# A nanobody against EsV-1-67

The target was the protein EsV-1-67, or possibly one domain of it. Its site was largely helical, mixing hydrophobic and charged side chains, with a short loop between two of the helices.

Target sequence: MDRMNQRSAMAYWKLSTIVVVFVGVTSYLSVRAHESSKLPREHILKYSELLREAARASIQSTQDQHPVQSFIDSSKAMCAVNIVSEFLTPHQVKHIMNVDIGEMKEFISKQHDDATSALVQARA

Starting nanobody: QVQLQESGGGLVQAGGSLRLSCAASGRGFGYFPFGWFRQAPGKEREFVAAIGGKGGRTKYVDSVKGRFTISRDNSKNTVYLEMNSLKPEDTAVYYCGAVLFPKSLILIPLMILYWGQGTQVTVSS

Co-folded model of the target and the binder:
Amino acid sequence: MDRMNQRSAMAYWKLSTIVVVFVGVTSYLSVRAHESSKLPREHILKYSELLREAARASIQSTQDQHPVQSFIDSSKAMCAVNIVSEFLTPHQVKHIMNVDIGEMKEFISKQHDDATSALVQARA
Amino acid sequence: QVQLQESGGGLVQAGGSLRLSCAASGRGFGYFPFGWFRQAPGKEREFVAAIGGKGGRTKYVDSVKGRFTISRDNSKNTVYLEMNSLKPEDTAVYYCGAVLFPKSLILIPLMILYWGQGTQVTVSS
């Protein structure tokens, strides 16, 4: 093997590796920047409205006298919170909307479990 | 349904005092943080004070710190705003708002679930 070919091949590998890393990093950063910029003001308002609807359904579940109504309202609240969680991280929800979505989900989960138990007991 | 009703507004001279009340209908209001907001003519609704549901933790906007006190009576489902050393700049319609699970007690209007109709506070010079 020619020594100049070995040095050229080594330099070629180093350059190729740098280019691949640069393309990978720039592609990753471009995708990440694009995804971040895809959360426009209209989507924030929509998710905040959905969270407000979830919270209102949770409050209504607390006011309901019938186990069926409490189950329906807690299920509605749980669905709405889970939908928001599919699109936003807890950090985004905290920062943008000032909501502790983890605490909210735990509270609604307990409401739903309690309503389910009451519904099962009523049918027994 | 859940309803909030403010009362206690009125006309007062600068340096005077007023106590606002916000009565809530329904059950379980001991869990809800509440906030007072105010809206001066031609301005946006701004945060004034908030009180937490459980431990009664409070937060105030800097311009009212030391002059206003928020409190609650869970047996009456009522939140109070005691306003002392009132200034003409405090003139506004005061709104009570309820929220669930705020991460910070510096509340924003976006996440208020229920609003009262408001009570006018006017501070004359």
């Amino acid at each position: 093997m020619d020594r100049m070919n070995q040095r050229s091949a080594m330099a070629y590998w180093k350059l190729s590796t740098i280019v691949v890393v640069f393309v990978g990093v720039t592609s990753y950063l471009s995708v990440r920047a694009h995804e971040s910029s895809k959360l426009p003001r209209e989507h924030i308002l929509k998710y905040s409205e959905l969270l407000r609807e979830a919270a209102r359904a949770s409050i209504q579940s607390t006011q309901d006298q019938h186990p069926v109504q409490s189950f329906i309202d807690s299920s509605k609240a749980m669905c709405a919170v889970n939908i928001v969680s599919e699109f936003l991280t807890p950090h985004q929800v905290k920062h943008i909307m000032n909501v502790d979505i983890g605490e909210m989900k735990e509270f609604i989960s307990k409401q739903h479990d309690d309503a389910t138990s009451a519904l099962v007991q009523a049918r027994a | 349904q859940v309803q909030l009703q403010e009362s206690g507004g009125g006309l007062v001279q600068a340096g005077g005092s007023l106590r606002l009340s916000c009565a809530a209908s329904g059950r379980g209001f001991g869990y809800f943080p509440f906030g007072w907001f105010r809206q001066a003519p031609g301005k946006e609704r701004e945060f004034v004070a908030a009180i937490g549901g459980k431990g009664g933790r409070t937060k105030y906007v800097d311009s009212v710190k030391g002059r206003f006190t928020i409190s609650r009576d869970n047996s009456k489902n009522t939140v109070y705003l005691e306003m002392n050393s009132l200034k003409p700049e405090d003139t506004a319609v005061y709104y009570c708002g309820a929220v669930l699970f705020p991460k910070s007690l510096i509340l924003i209007p976006l996440m208020i679930l229920y609003w009262g109709q408001g009570t006018q506070v006017t501070v004359s010079s």

Numbering is sequential along each chain and follows no antibody scheme. The structures were computed rather than measured, so every effect on binding is a prediction.

At the start, the nanobody's CDR3 lay against target Arg52, Ala55, Arg56 and Ile59, formed backbone hydrogen bonds with the loop at Asn98 and Asp100, and reached the following helix. CDR1 touched target Ile59 and Gln63. Each design was made from the best one so far, called the parent, and compared with it.

## CDR3 along the helices and loop, with the edge of CDR1

The first design, R27T+L113Q, was predicted to bind far more weakly. In the parent, binder Arg27 made a backbone hydrogen bond to target Gln63, while binder Leu113 rested against Arg52 and Ala55 and made a backbone hydrogen bond to Arg56. Glutamine may suit that nonpolar contact poorly, but the design had no reliable pose, and the two swaps could not be separated.

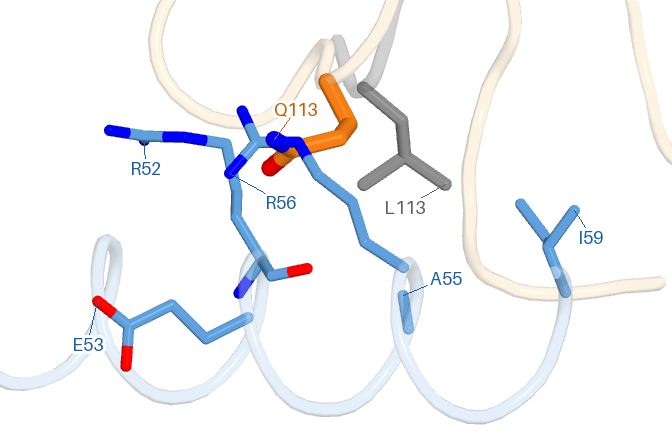
L113Q overlaid on the parent's pose, with the old side chain gray, the new one orange, and target Arg52, Glu53, Ala55, Arg56 and Ile59 blue. Dashes in these pictures mark polar contacts in a single prediction; the discussion ignores those that don't recur across predictions.

F101P+S104N came out far behind in the prediction. Binder Phe101 had nestled against target Glu103, Met104 and Phe107 and paired its backbone with Asp100, while binder Ser104 made a backbone hydrogen bond to Asn98. Proline has neither an aromatic ring nor a backbone NH, which could explain why no convincing complex emerged, though the asparagine may have contributed.

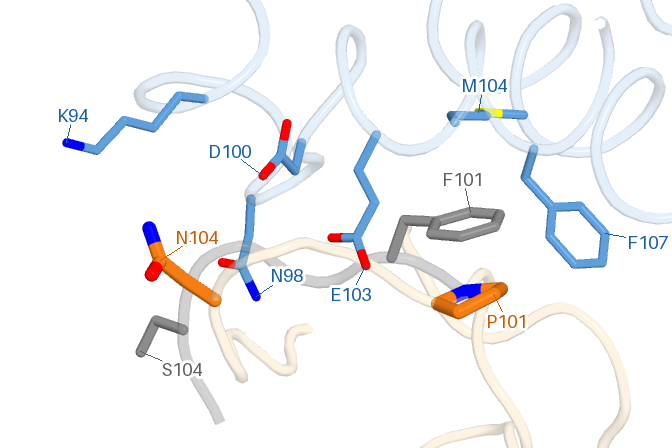
F101P+S104N overlaid on the parent's pose, near target Asn98, Asp100, Glu103, Met104 and Phe107.

L113N alone was predicted to impair binding severely, leaving the nanobody's placement uncertain. Asparagine is close to leucine in size but polar. Target Ala55 and the aliphatic stem of Arg52 probably favored a hydrocarbon partner, despite the charges nearby.

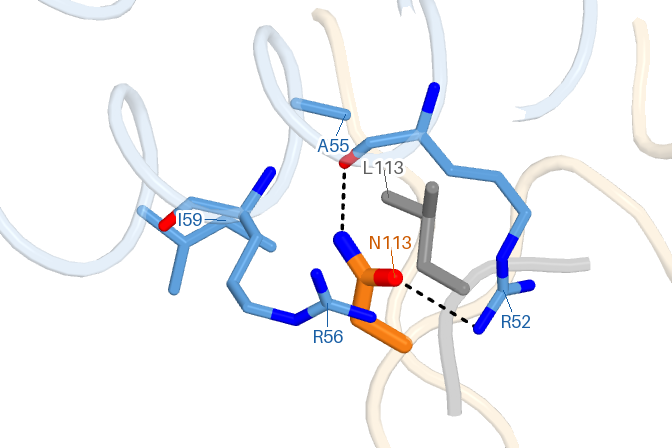
L113N beside target Arg52, Ala55, Arg56 and Ile59.

Next door, Y114W was predicted to bind much worse. Binder Tyr114 had leaned on target Arg56 and Ile59. Tryptophan kept the aromatic character, so its bulk or the missing hydroxyl may have mattered, but there was no trustworthy pose to inspect.

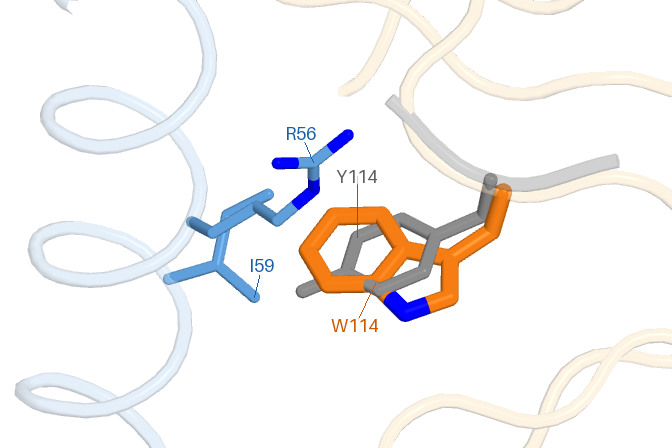
Y114W beside target Arg56 and Ile59.

With G26P+Y114K, predicted binding diminished sharply and no clear arrangement was found. Binder Gly26 had only grazed target Gln63, but proline would restrict the CDR1 backbone. Lysine replaced the tyrosine ring with a positive charge that target Arg56 might repel. Either swap could have been responsible.

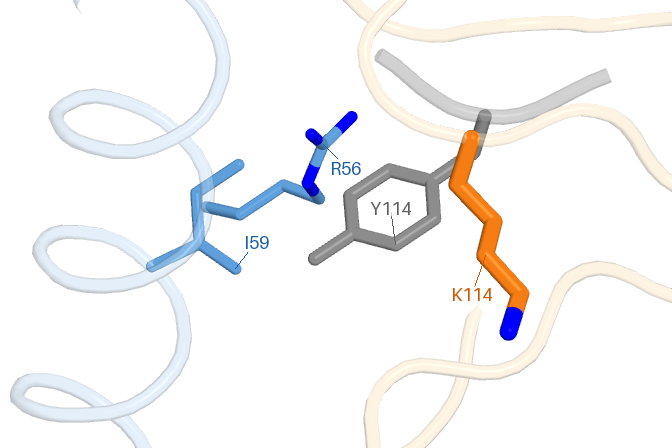
Y114K with target Arg56 and Ile59.

S104T+L113Y also fell far behind in the prediction. Threonine added a methyl group where the binder met target Asn98, and tyrosine put a large ring where leucine had fitted against target Arg52 and Ala55. Crowding was plausible, although the modeled complex was too uncertain to show it. The starting nanobody remained the parent.

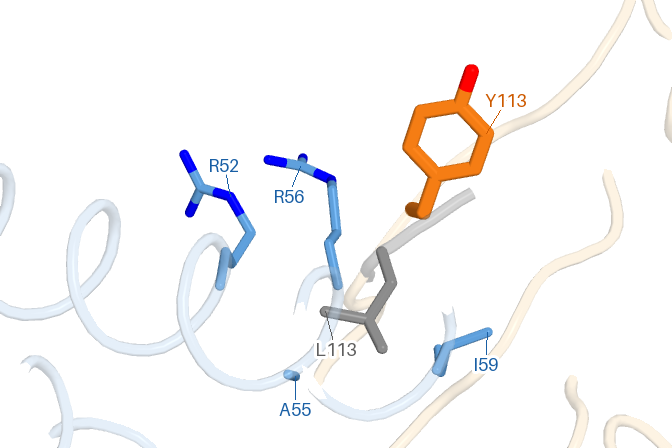
L113Y overlaid on the parent's pose, with target Arg52, Ala55, Arg56 and Ile59.

K103A+S104T was predicted to improve binding and became the parent. Binder Lys103 had contacted target Lys94 and formed a salt bridge with Asp100. Alanine gave up that bridge but sat against target Lys94 and Asn98, keeping the backbone hydrogen bonds to the latter. Binder Thr104 kept its own backbone bond to Asn98 and added a side-chain hydrogen bond. That bond, or the removal of a positive charge beside target Lys94, may have helped. The result also made L113Y the likelier cause of the preceding loss.

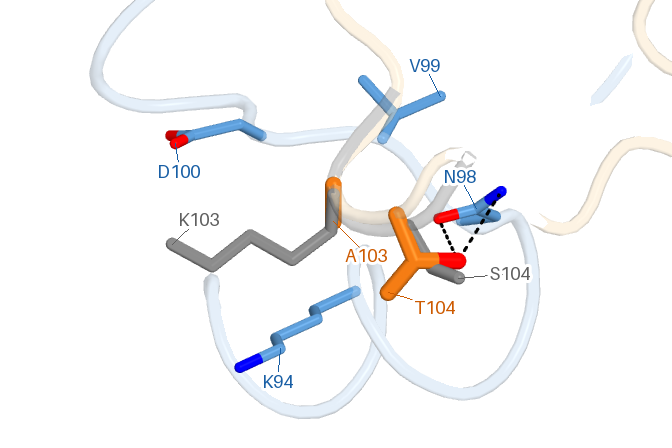
K103A+S104T against target Lys94, Asn98, Val99 and Asp100.

## CDR1 and CDR3 around target Ile59 and Phe107

On the new parent, F101S+Y114V was predicted to bind far more weakly and could not be placed reliably. Serine removed the ring that had covered target Glu103, Met104 and Phe107, and valine shortened the side chain touching target Ile59. Both swaps probably gave up buried surface.

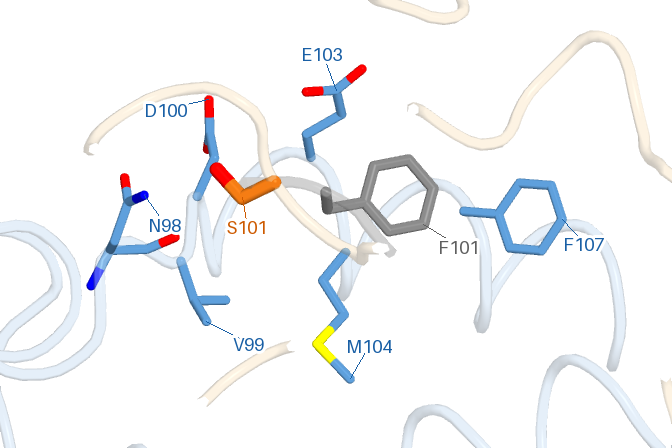
F101S overlaid on the parent's pose, near target Asp100, Glu103, Met104 and Phe107.

In CDR1, Y31N+F32D was predicted to impair binding greatly. Binder Tyr31 had rested on target Phe107, and binder Phe32 on Ile59. No dependable pose resulted, perhaps because a small amide and a carboxylate make poor partners for these hydrophobic residues.

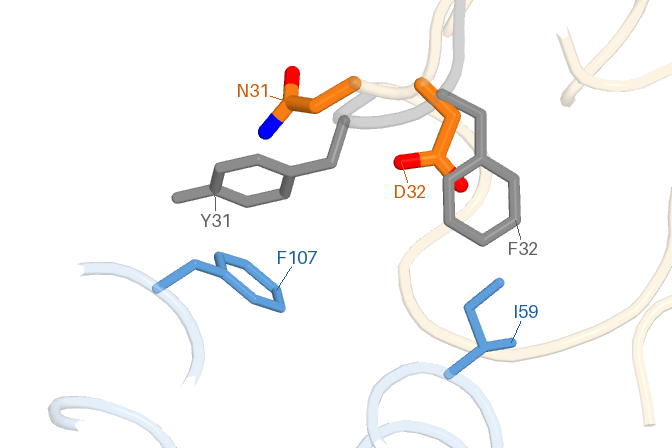
Y31N+F32D overlaid on the parent's pose, with target Ile59 and Phe107.

P102L+Y114F came out far behind in the prediction, again without a settled pose. Binder Pro102 had only brushed target Asn98 and Asp100, and phenylalanine retained the ring that met target Ile59. The contacts explained little, though losing proline's rigidity or tyrosine's hydroxyl might have altered CDR3.

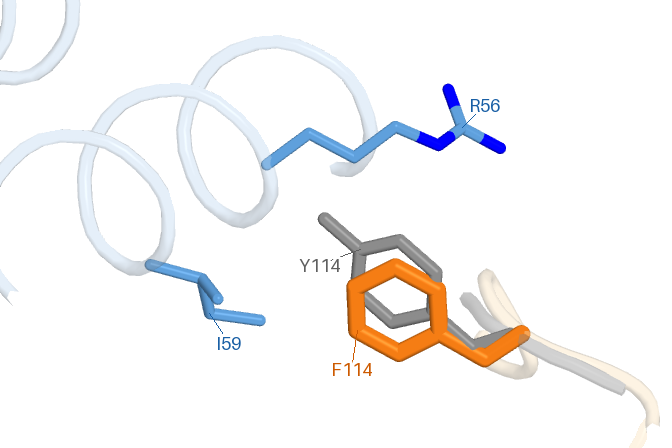
Y114F overlaid on the parent's pose, beside target Arg56 and Ile59.

P33V was predicted to boost binding greatly and was carried forward. Neither residue at this CDR1 position touched the target consistently. Elsewhere, binder Ala103 gained contact with target Asp100, binder Arg27 lost hydrogen bonds to the backbone of Thr62 and Asp64, and binder Tyr114 left Ile59. These shifts did not account for so large a gain. Valine may have acted indirectly, through the shape of the binding loops.

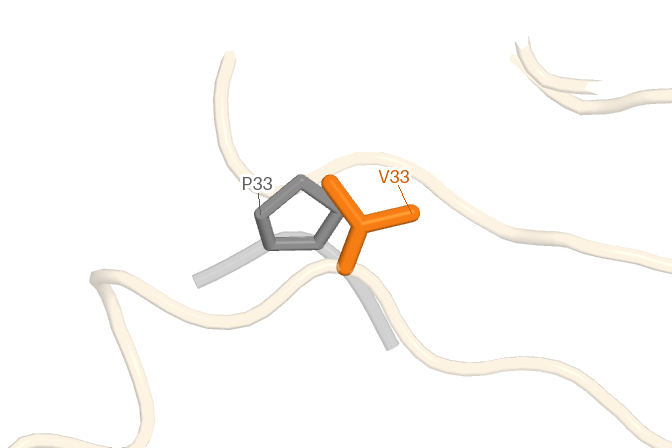
P33V, with no target residue close enough to be drawn.

F32S+Y114F was predicted to bind much worse than this parent. Binder Ser32 lost the contact that phenylalanine had made with target Ile59, and binder Arg27 no longer lay against Gln63. Binder Phe114 reached Ile59, whereas the tyrosine had only skimmed target Arg56, but that apparently did not compensate. Y114F had now appeared in two losing pairs without being tested alone.

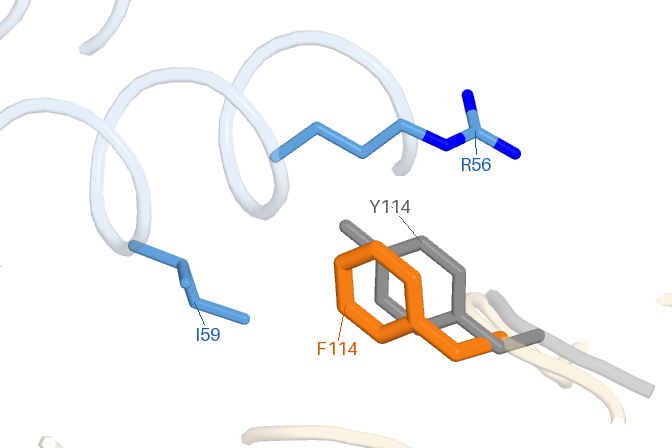
Y114F with target Arg56 and Ile59.

F32Y came out ahead in the prediction and became the parent. The tyrosine touched target Ile59 more lightly than phenylalanine had, but binder Phe101 gained contact with target Ala55, and binder Met111 with target Leu51. The benefit may therefore have come from CDR3 seating more closely on that helix.

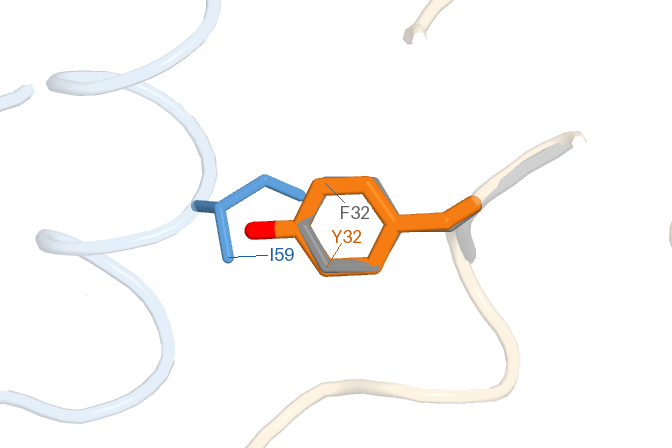
F32Y beside target Ile59.

## CDR3 around the target's Asn98 loop

F101L was predicted to diminish binding drastically, and no credible pose remained. Binder Phe101 had by now spanned target Ala55, Glu103, Met104 and Phe107. Leucine is hydrophobic and could in principle keep the backbone bond to target Asp100, so this single swap suggested that the ring's size and flat shape mattered.

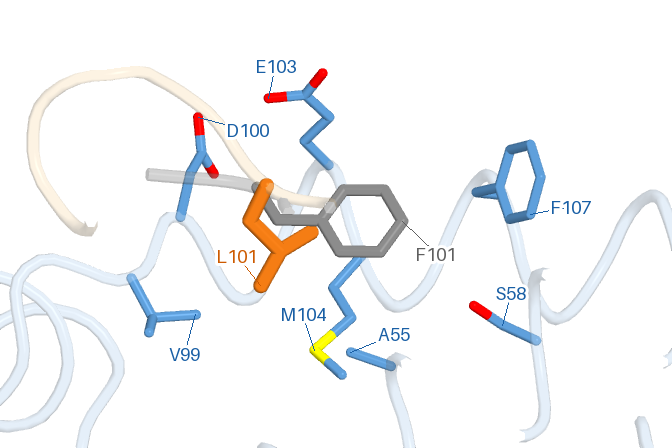
F101L overlaid on the parent's pose, among target Ala55, Asp100, Glu103, Met104 and Phe107.

With P102R, the nanobody was predicted to bind far more weakly. Proline had made only glancing contact with the target loop, whereas arginine lay against Asn98 and hydrogen-bonded to the backbone of Met97. Binder Tyr114 also regained target Ile59. However, binder Tyr31, Leu100 and Ala103 lost their packing against target Ile59, Ala55 and Asn98, respectively. Proline probably held CDR3 in a shape that served the wider interface.

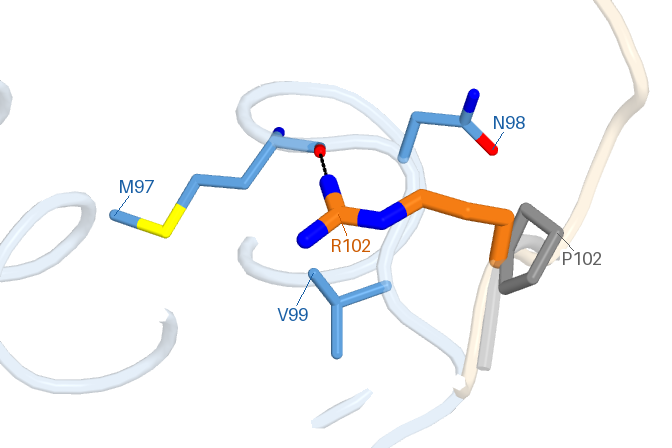
P102R against target Met97, Asn98 and Val99.

I106Y left predicted binding essentially unchanged and was not kept. Both residues made a backbone hydrogen bond to target Asn98, an interaction that presumably depended little on the side chain.

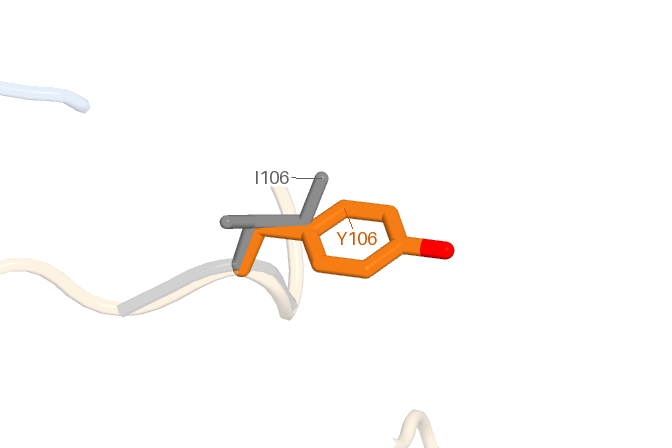
I106Y, with no target residue near enough to be drawn.

## The interface as a whole

The best design was P33V+F32Y+K103A+S104T. It was predicted to bind far more tightly than the starting nanobody, with a confidently modeled interface.

Final nanobody: QVQLQESGGGLVQAGGSLRLSCAASGRGFGYYVFGWFRQAPGKEREFVAAIGGKGGRTKYVDSVKGRFTISRDNSKNTVYLEMNSLKPEDTAVYYCGAVLFPATLILIPLMILYWGQGTQVTVSS

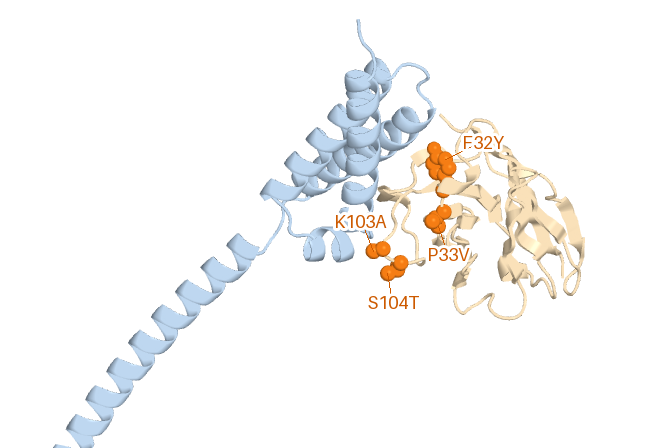
The final complex, with the target pale blue, the binder pale orange, and side chains that differ from the start as orange spheres.

The predictions favored a binder that covered the helices with closely fitted hydrophobic side chains. The clearest cases were phenylalanine at 101, between target Ala55, Met104 and Phe107, leucine at 113 against Arg52 and Ala55, and tyrosine at 114 against Arg56. Binder Tyr31, Leu100, Ile108 and Met111 extended that surface, though none was tested alone.

Along the target loop, the predictions favored backbone hydrogen bonds to Asn98 and Asp100, with the small pair Ala103 and Thr104 on the binder, and the salt bridge was dispensable in that pairing. They also favored binder Tyr32, Val33 and Pro102, which made little direct contact and probably shaped the loops. The swaps to avoid were those that removed the ring at 101, put a polar or bulky residue at 113, enlarged the ring at 114, stripped the aromatics from CDR1, or replaced Pro102, even for extra local contacts.